Nanobody variants against an archaeal B3/B4 tRNA-binding domain

The starting design was a 117-residue nanobody set against loops and neighbouring helices and strands of an archaeal B3/B4 tRNA-binding domain-containing protein. All structures and binding outcomes here were predicted by computation, not measured.

Target: MQFVIDNSILAKFPEVKIGVLVAKNIDNSGSDAKLTSELRSVEEDVRSKLDVQTLVDNSKISDWRKAYSAFGSKPKTYKNSVEALIRRVLKGDELPDINKIVNIYNLISLKHILPAGGDDIDKVDGDVTLTIAKGGENFTLLGSLQEEVADEGEVIYQDNKEVLCRRWNWRECDKTKMTVETKNVCIVLEALESTTKEELSVALEELKEKVETFCKGETETFFLDKEKNKINF

Starting nanobody: QLQLVESGGGLVQAGGSLRLSCTASGSTDQMGWFRQGPGKEREFVASIYTDDGKTYYVDSVKGRFTISRDNAKNTLYLQMNSLKSEDTAVYYCAAAVLKYGYATIHWGKGTRVTVSS

Numbering is sequential along each chain and follows no antibody scheme. Binder residues Q30, F34, F44, S47, Y49 and Y56 gathered around the target stretch from L141 to E148. Binder D51 and D52 formed salt bridges with target R171, and binder K54 with target D151. In the binder's CDR3 loop, L98, K99, Y100, Y102 and A103 lay by target L141, R88, L85, I98 and L142, respectively. This design served as the initial running best.

The mutant Y49W+K54L was predicted to bind far worse. Y49 had rested against target L141, E148 and R171 and hydrogen-bonded to E148, while K54 had paired with target D151. The mutant could not be placed reliably, so its contacts are unknown. Tryptophan is bulkier and lacks tyrosine's hydroxyl, which may have spoiled the fit, though the lost lysine could also have contributed.

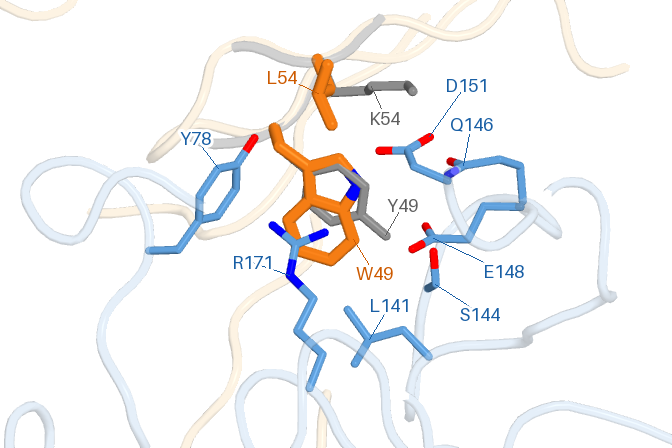
Y49W+K54L is laid onto the earlier pose, with old side chains gray, new ones orange, and target residues including L141, E148, D151 and R171 blue. Each close-up shows one of several predicted models, with close polar atoms joined by dashes; the text counts only contacts that most of the models share.

With K54N+L98S, predicted binding was essentially unchanged, and the start remained the running best. N54 gave up the salt bridge to target D151 and only grazed target Y78. S98 exchanged leucine's nonpolar contact with target L141 for a hydrogen bond to the backbone of target L142. The salt bridge seemed dispensable, unless the new bond made up for it.

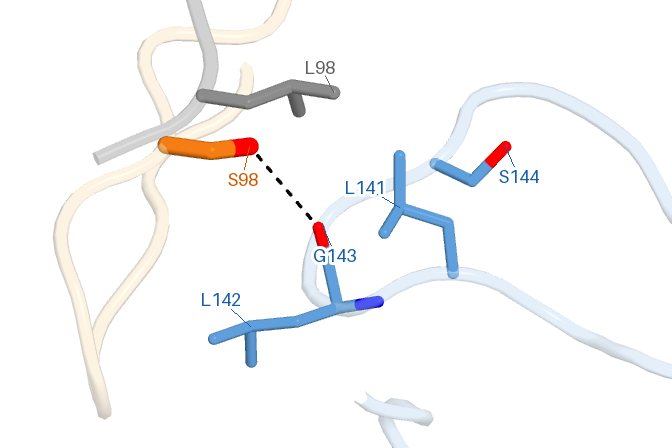
L98S is shown beside target L141, L142, G143 and S144.

Y49R+Y56K was predicted to be severely damaging. Both tyrosines had leaned on target E148, with Y56 also covering target Q146, and no dependable pose emerged without them. Positive charges might seem suited to a glutamate, but flexible chains probably could not replace the flat surfaces of the rings.

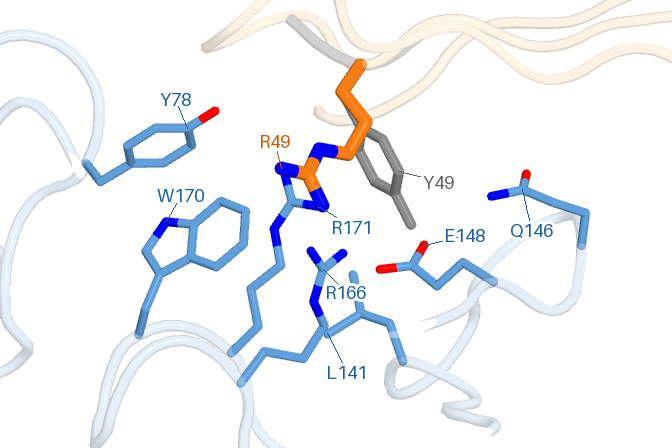
Y49R is laid onto the earlier pose near target L141, E148, R166 and R171.

D52S+I105Y reduced predicted binding. D52 had touched target Y78 and paired with target R171, whereas I105 had only brushed target G143. Either the missing charge or the added bulk could have been responsible, but the mutant's placement was too uncertain to tell.

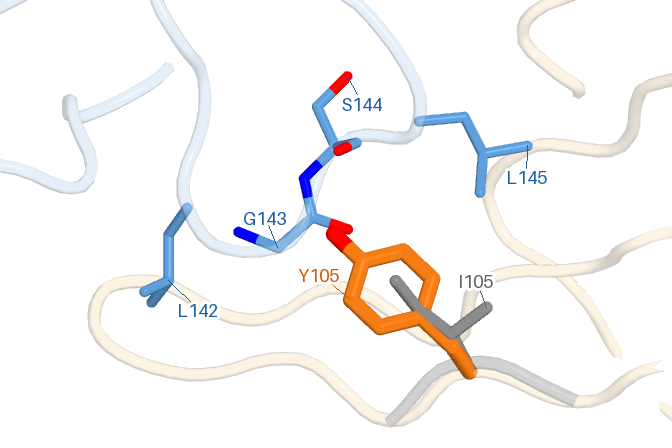
I105Y is laid onto the earlier pose beside target L142, G143, S144 and L145.

K99Y+Y100P was predicted to bind far better and became the running best. K99 had held a positive charge near target R88, while Y99 lay against target R88, L95 and P96. P100 kept the contact with target L85 and added a backbone hydrogen bond to target N106. The backbones of binder L98 and G101 also gained bonds to target R88 and E172, respectively. Relief of charge repulsion and a stiffer loop plausibly helped CDR3 settle, although neither swap was tested alone.

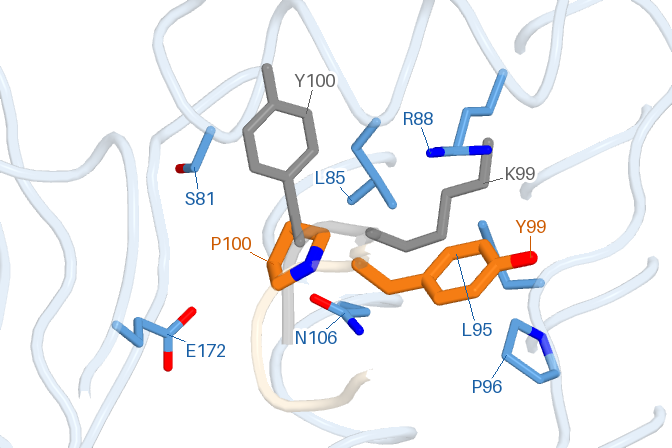
K99Y+Y100P is shown with the old binder laid onto the new pose, near target L85, R88, L95, P96 and N106.

Predicted binding was sharply reduced by D51I+K54A. I51 touched target T77, Y78 and W170 but lost the salt bridge to R171, and A54 kept no lasting contact in place of the bridge to target D151. Since removing the lysine had been tolerated earlier, the aspartate was the likelier loss.

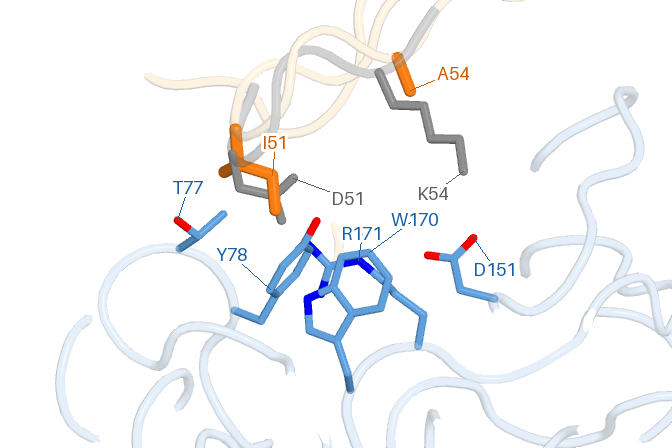
D51I+K54A is shown with target T77, Y78, D151, W170 and R171.

Y56R+P100A was predicted to be highly damaging. R56 stayed on target Q146 but shifted from E148 to E147, bonding to its backbone. A100 made only glancing contacts, losing proline's fit against target L85 and the backbone bond to target N106. Binder Q30 also lost its bond to target Q146. Both regions appeared to loosen, so the blame could not be assigned to one swap.

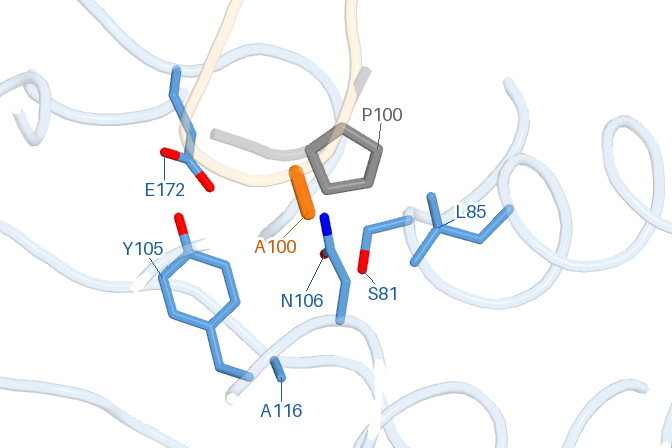
P100A is shown among target S81, L85, Y105, N106 and E172.

The mutant M31L+D51W was predicted to bind much worse. Position 31 skimmed target L145 both before and after. W51 lay against target Y78, W170 and R171 without a salt bridge, while binder D52 lost hold of target Y78 and binder F44 left target Q146. As with isoleucine, nonpolar contact at position 51 seemed a poor substitute for a negative charge facing the arginine.

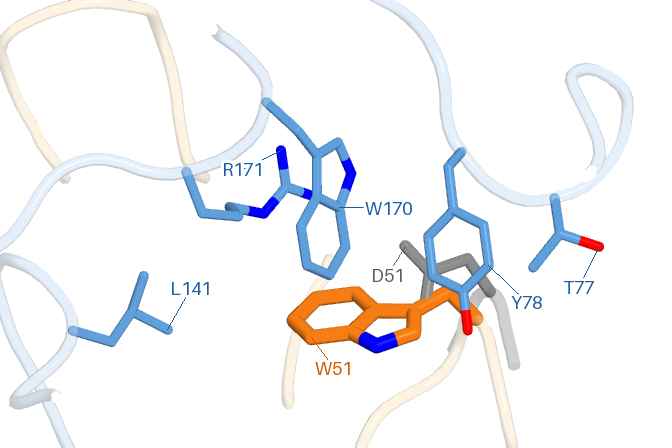
D51W is shown next to target Y78, W170 and R171.

For S27N+D29K, predicted binding was reduced. Position 27 remained at the fringe of target K91. In the running best D29 formed a salt bridge with target R88, but K29 found no stable partner. The backbone bond from binder P100 to target N106 also disappeared, although binder A94 reached target L145. Reversing the charge beside an arginine was the most plausible cause.

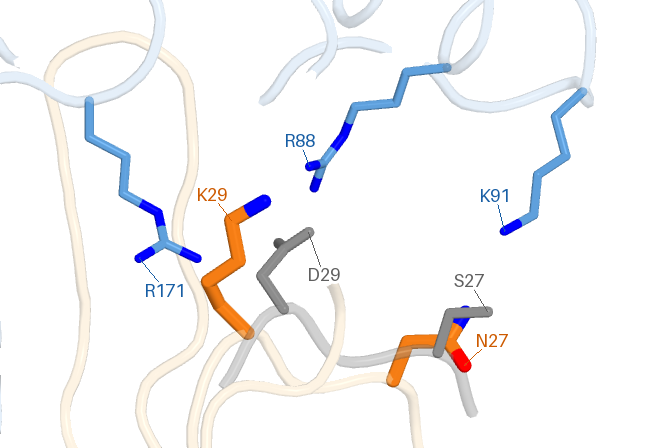
S27N+D29K is shown with target R88, K91 and R171.

S47R+D52W was predicted to be tolerated, with no clear gain, and was not kept. R47 traded a hydrogen bond to target Q146 for a salt bridge with target E148. W52 preserved the hydrogen bond that D52 now made to target Y78 and spread onto target R166 and W170. These gains may have been offset by three lost binder-to-target pairings: Q30 with Q146, F34 with L145, and K54 with D151.

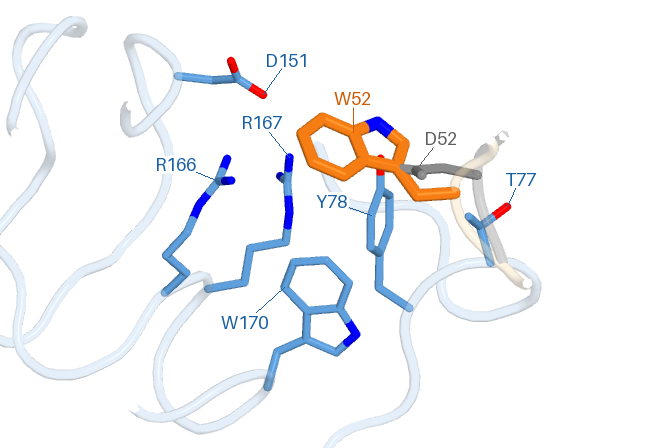
D52W is shown beside target Y78, D151, R166 and W170.

G32A+Y56W left predicted binding about unchanged, and the running best stood. G32 had scarcely reached target L145, and A32 made no consistent contact. W56 covered target Q146 and E148 as tyrosine had, suggesting that an aromatic face mattered more here than the hydroxyl.

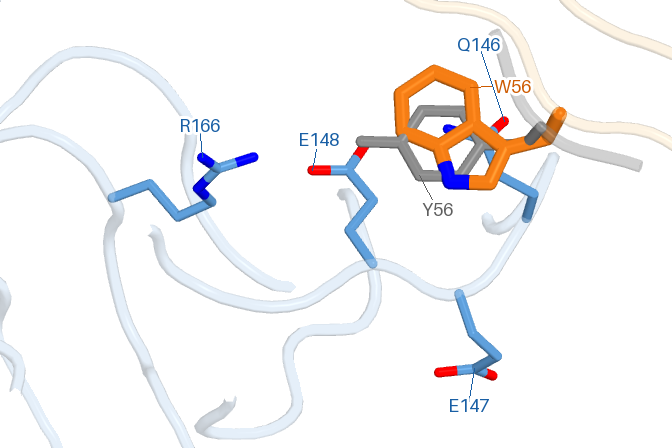
Y56W is shown against target Q146, E147, E148 and R166.

Y99R+I105V was predicted to bind worse. R99 still touched target R88 and P96, but it lost target L95 and put a positive charge back beside R88. V105 moved from target G143 to L145. Renewed repulsion was a reasonable explanation, consistent with the lysine that had first occupied position 99.

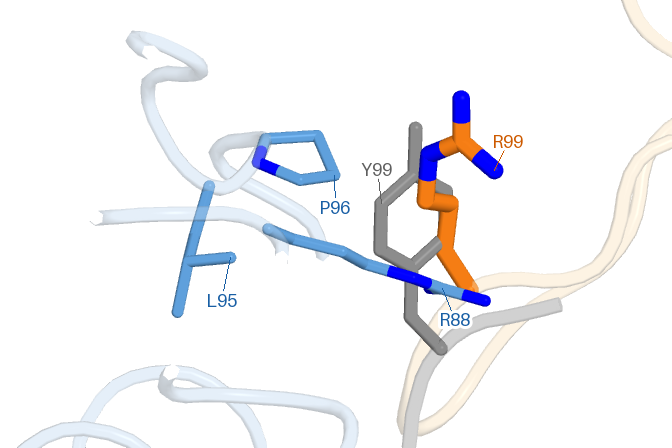
Y99R is shown with target R88, L95 and P96.

Q30V+G101S greatly reduced predicted binding. V30 lost glutamine's contact with target L145 and its bond to target Q146. S101 bonded to target Y105 and touched target E172, but the backbone bonds from binder 101 to E172 and from binder P100 to target N106 were gone. Binder F44 and Y56 also lost contacts. A side chain at 101 may have displaced the loop, though the valine could have been equally costly.

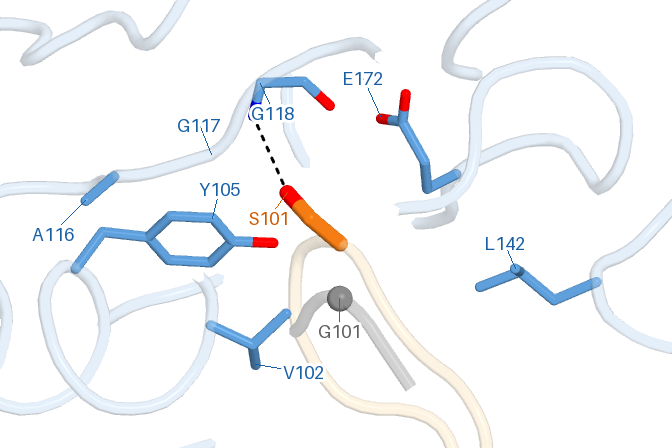
G101S is shown among target V102, Y105, G117 and E172.

The pair Y49L+G101A was predicted to be very damaging. It removed the ring and hydroxyl that had met target L141 and E148, and added a methyl group where glycine had bonded to target E172. No trustworthy pose was obtained, so contacts could not explain the result, though earlier mutants involving either position had also fared badly.

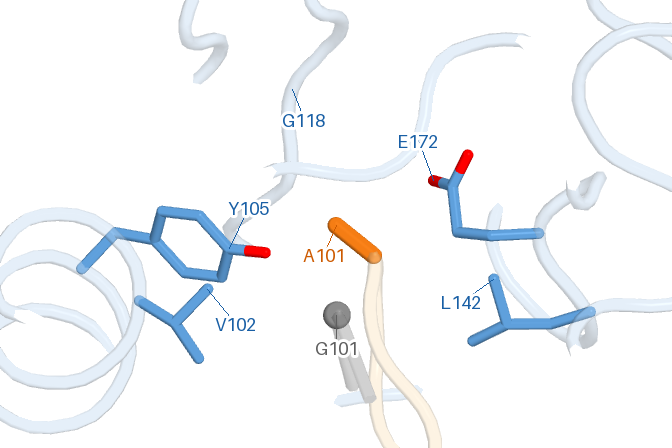
G101A is shown near target V102, Y105, L142 and E172.

L98R+P100R was predicted to be advantageous and became the running best. R98 retained the contact with target L141 and its backbone bond to target R88, and added bonds to the backbones of target L142 and G143. R100 left target L85 but kept the bond to target N106, formed a salt bridge with target E172, and bonded to the backbones of target A116 and N169. Binder D52 lost its bond to target Y78. Arginine's long chain and hydrogen-donating tip probably suited these sites because acceptors lay within reach, though the share of each swap is unknown.

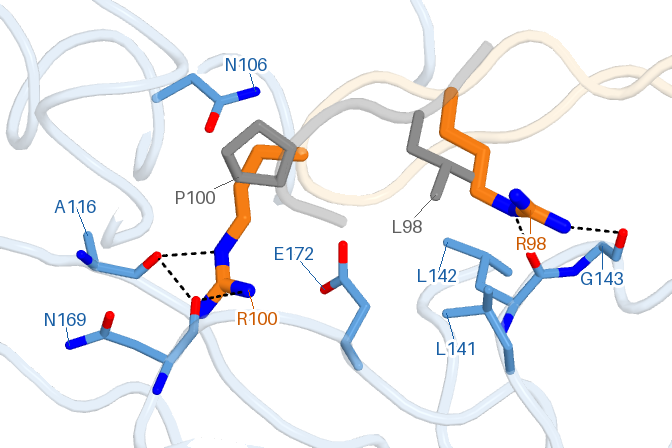
L98R+P100R is shown with target N106, A116, L142, G143, N169 and E172.

G101I+A103N was predicted to bind worse. I101 contacted target V102, Y105, G117 and E172 but lost glycine's backbone bond to E172, and binder R100 lost its bonds to target N106 and N169. N103 stayed on target L142 and gained a bond to its backbone. Bulk at 101 again seemed to disturb the loop's hydrogen bonds, although no mutant isolated that effect.

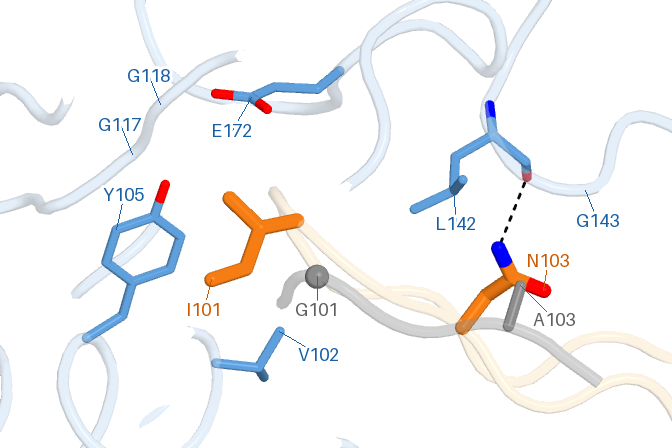
G101I+A103N is shown beside target V102, Y105, G117, L142 and E172.

The best design overall carried L98R+K99Y+Y100R relative to the start. It was predicted to bind far better than the start, with a confidently modelled interface.

Final nanobody: QLQLVESGGGLVQAGGSLRLSCTASGSTDQMGWFRQGPGKEREFVASIYTDDGKTYYVDSVKGRFTISRDNAKNTLYLQMNSLKSEDTAVYYCAAAVRYRGYATIHWGKGTRVTVSS

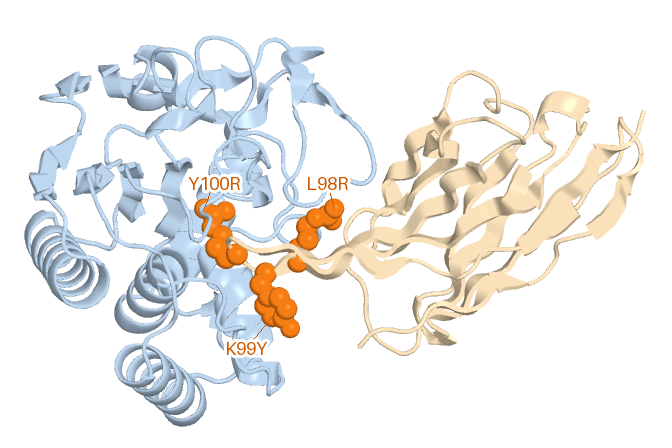
The whole final complex is shown with the target pale blue, the binder pale orange, and side chains that differ from the start as orange spheres.

The predictions favored a binder whose CDR3 made hydrogen bonds through both backbone and side chains. That meant tyrosine at 99 against target R88, L95 and P96, arginine at 100 reaching target E172, and glycine at 101. Position 98 was more permissive, with arginine serving in the best design. Elsewhere they favored aspartates at binder 29 and 51, facing target R88 and R171, and tyrosine at 49 with an aromatic ring at 56 around target E148. Binder Q30, F34 and F44 covered target L145 and Q146.

Binder positions 32, 47, 52 and 54 each accepted a swap in at least one pairing. Because all swaps came in pairs, rules for single positions remain inferences, but the predictions argued against positive charge at 29 or 99, nonpolar residues at 51, replacing Y49, basic residues at 56, alanine at 100, and added bulk at 101.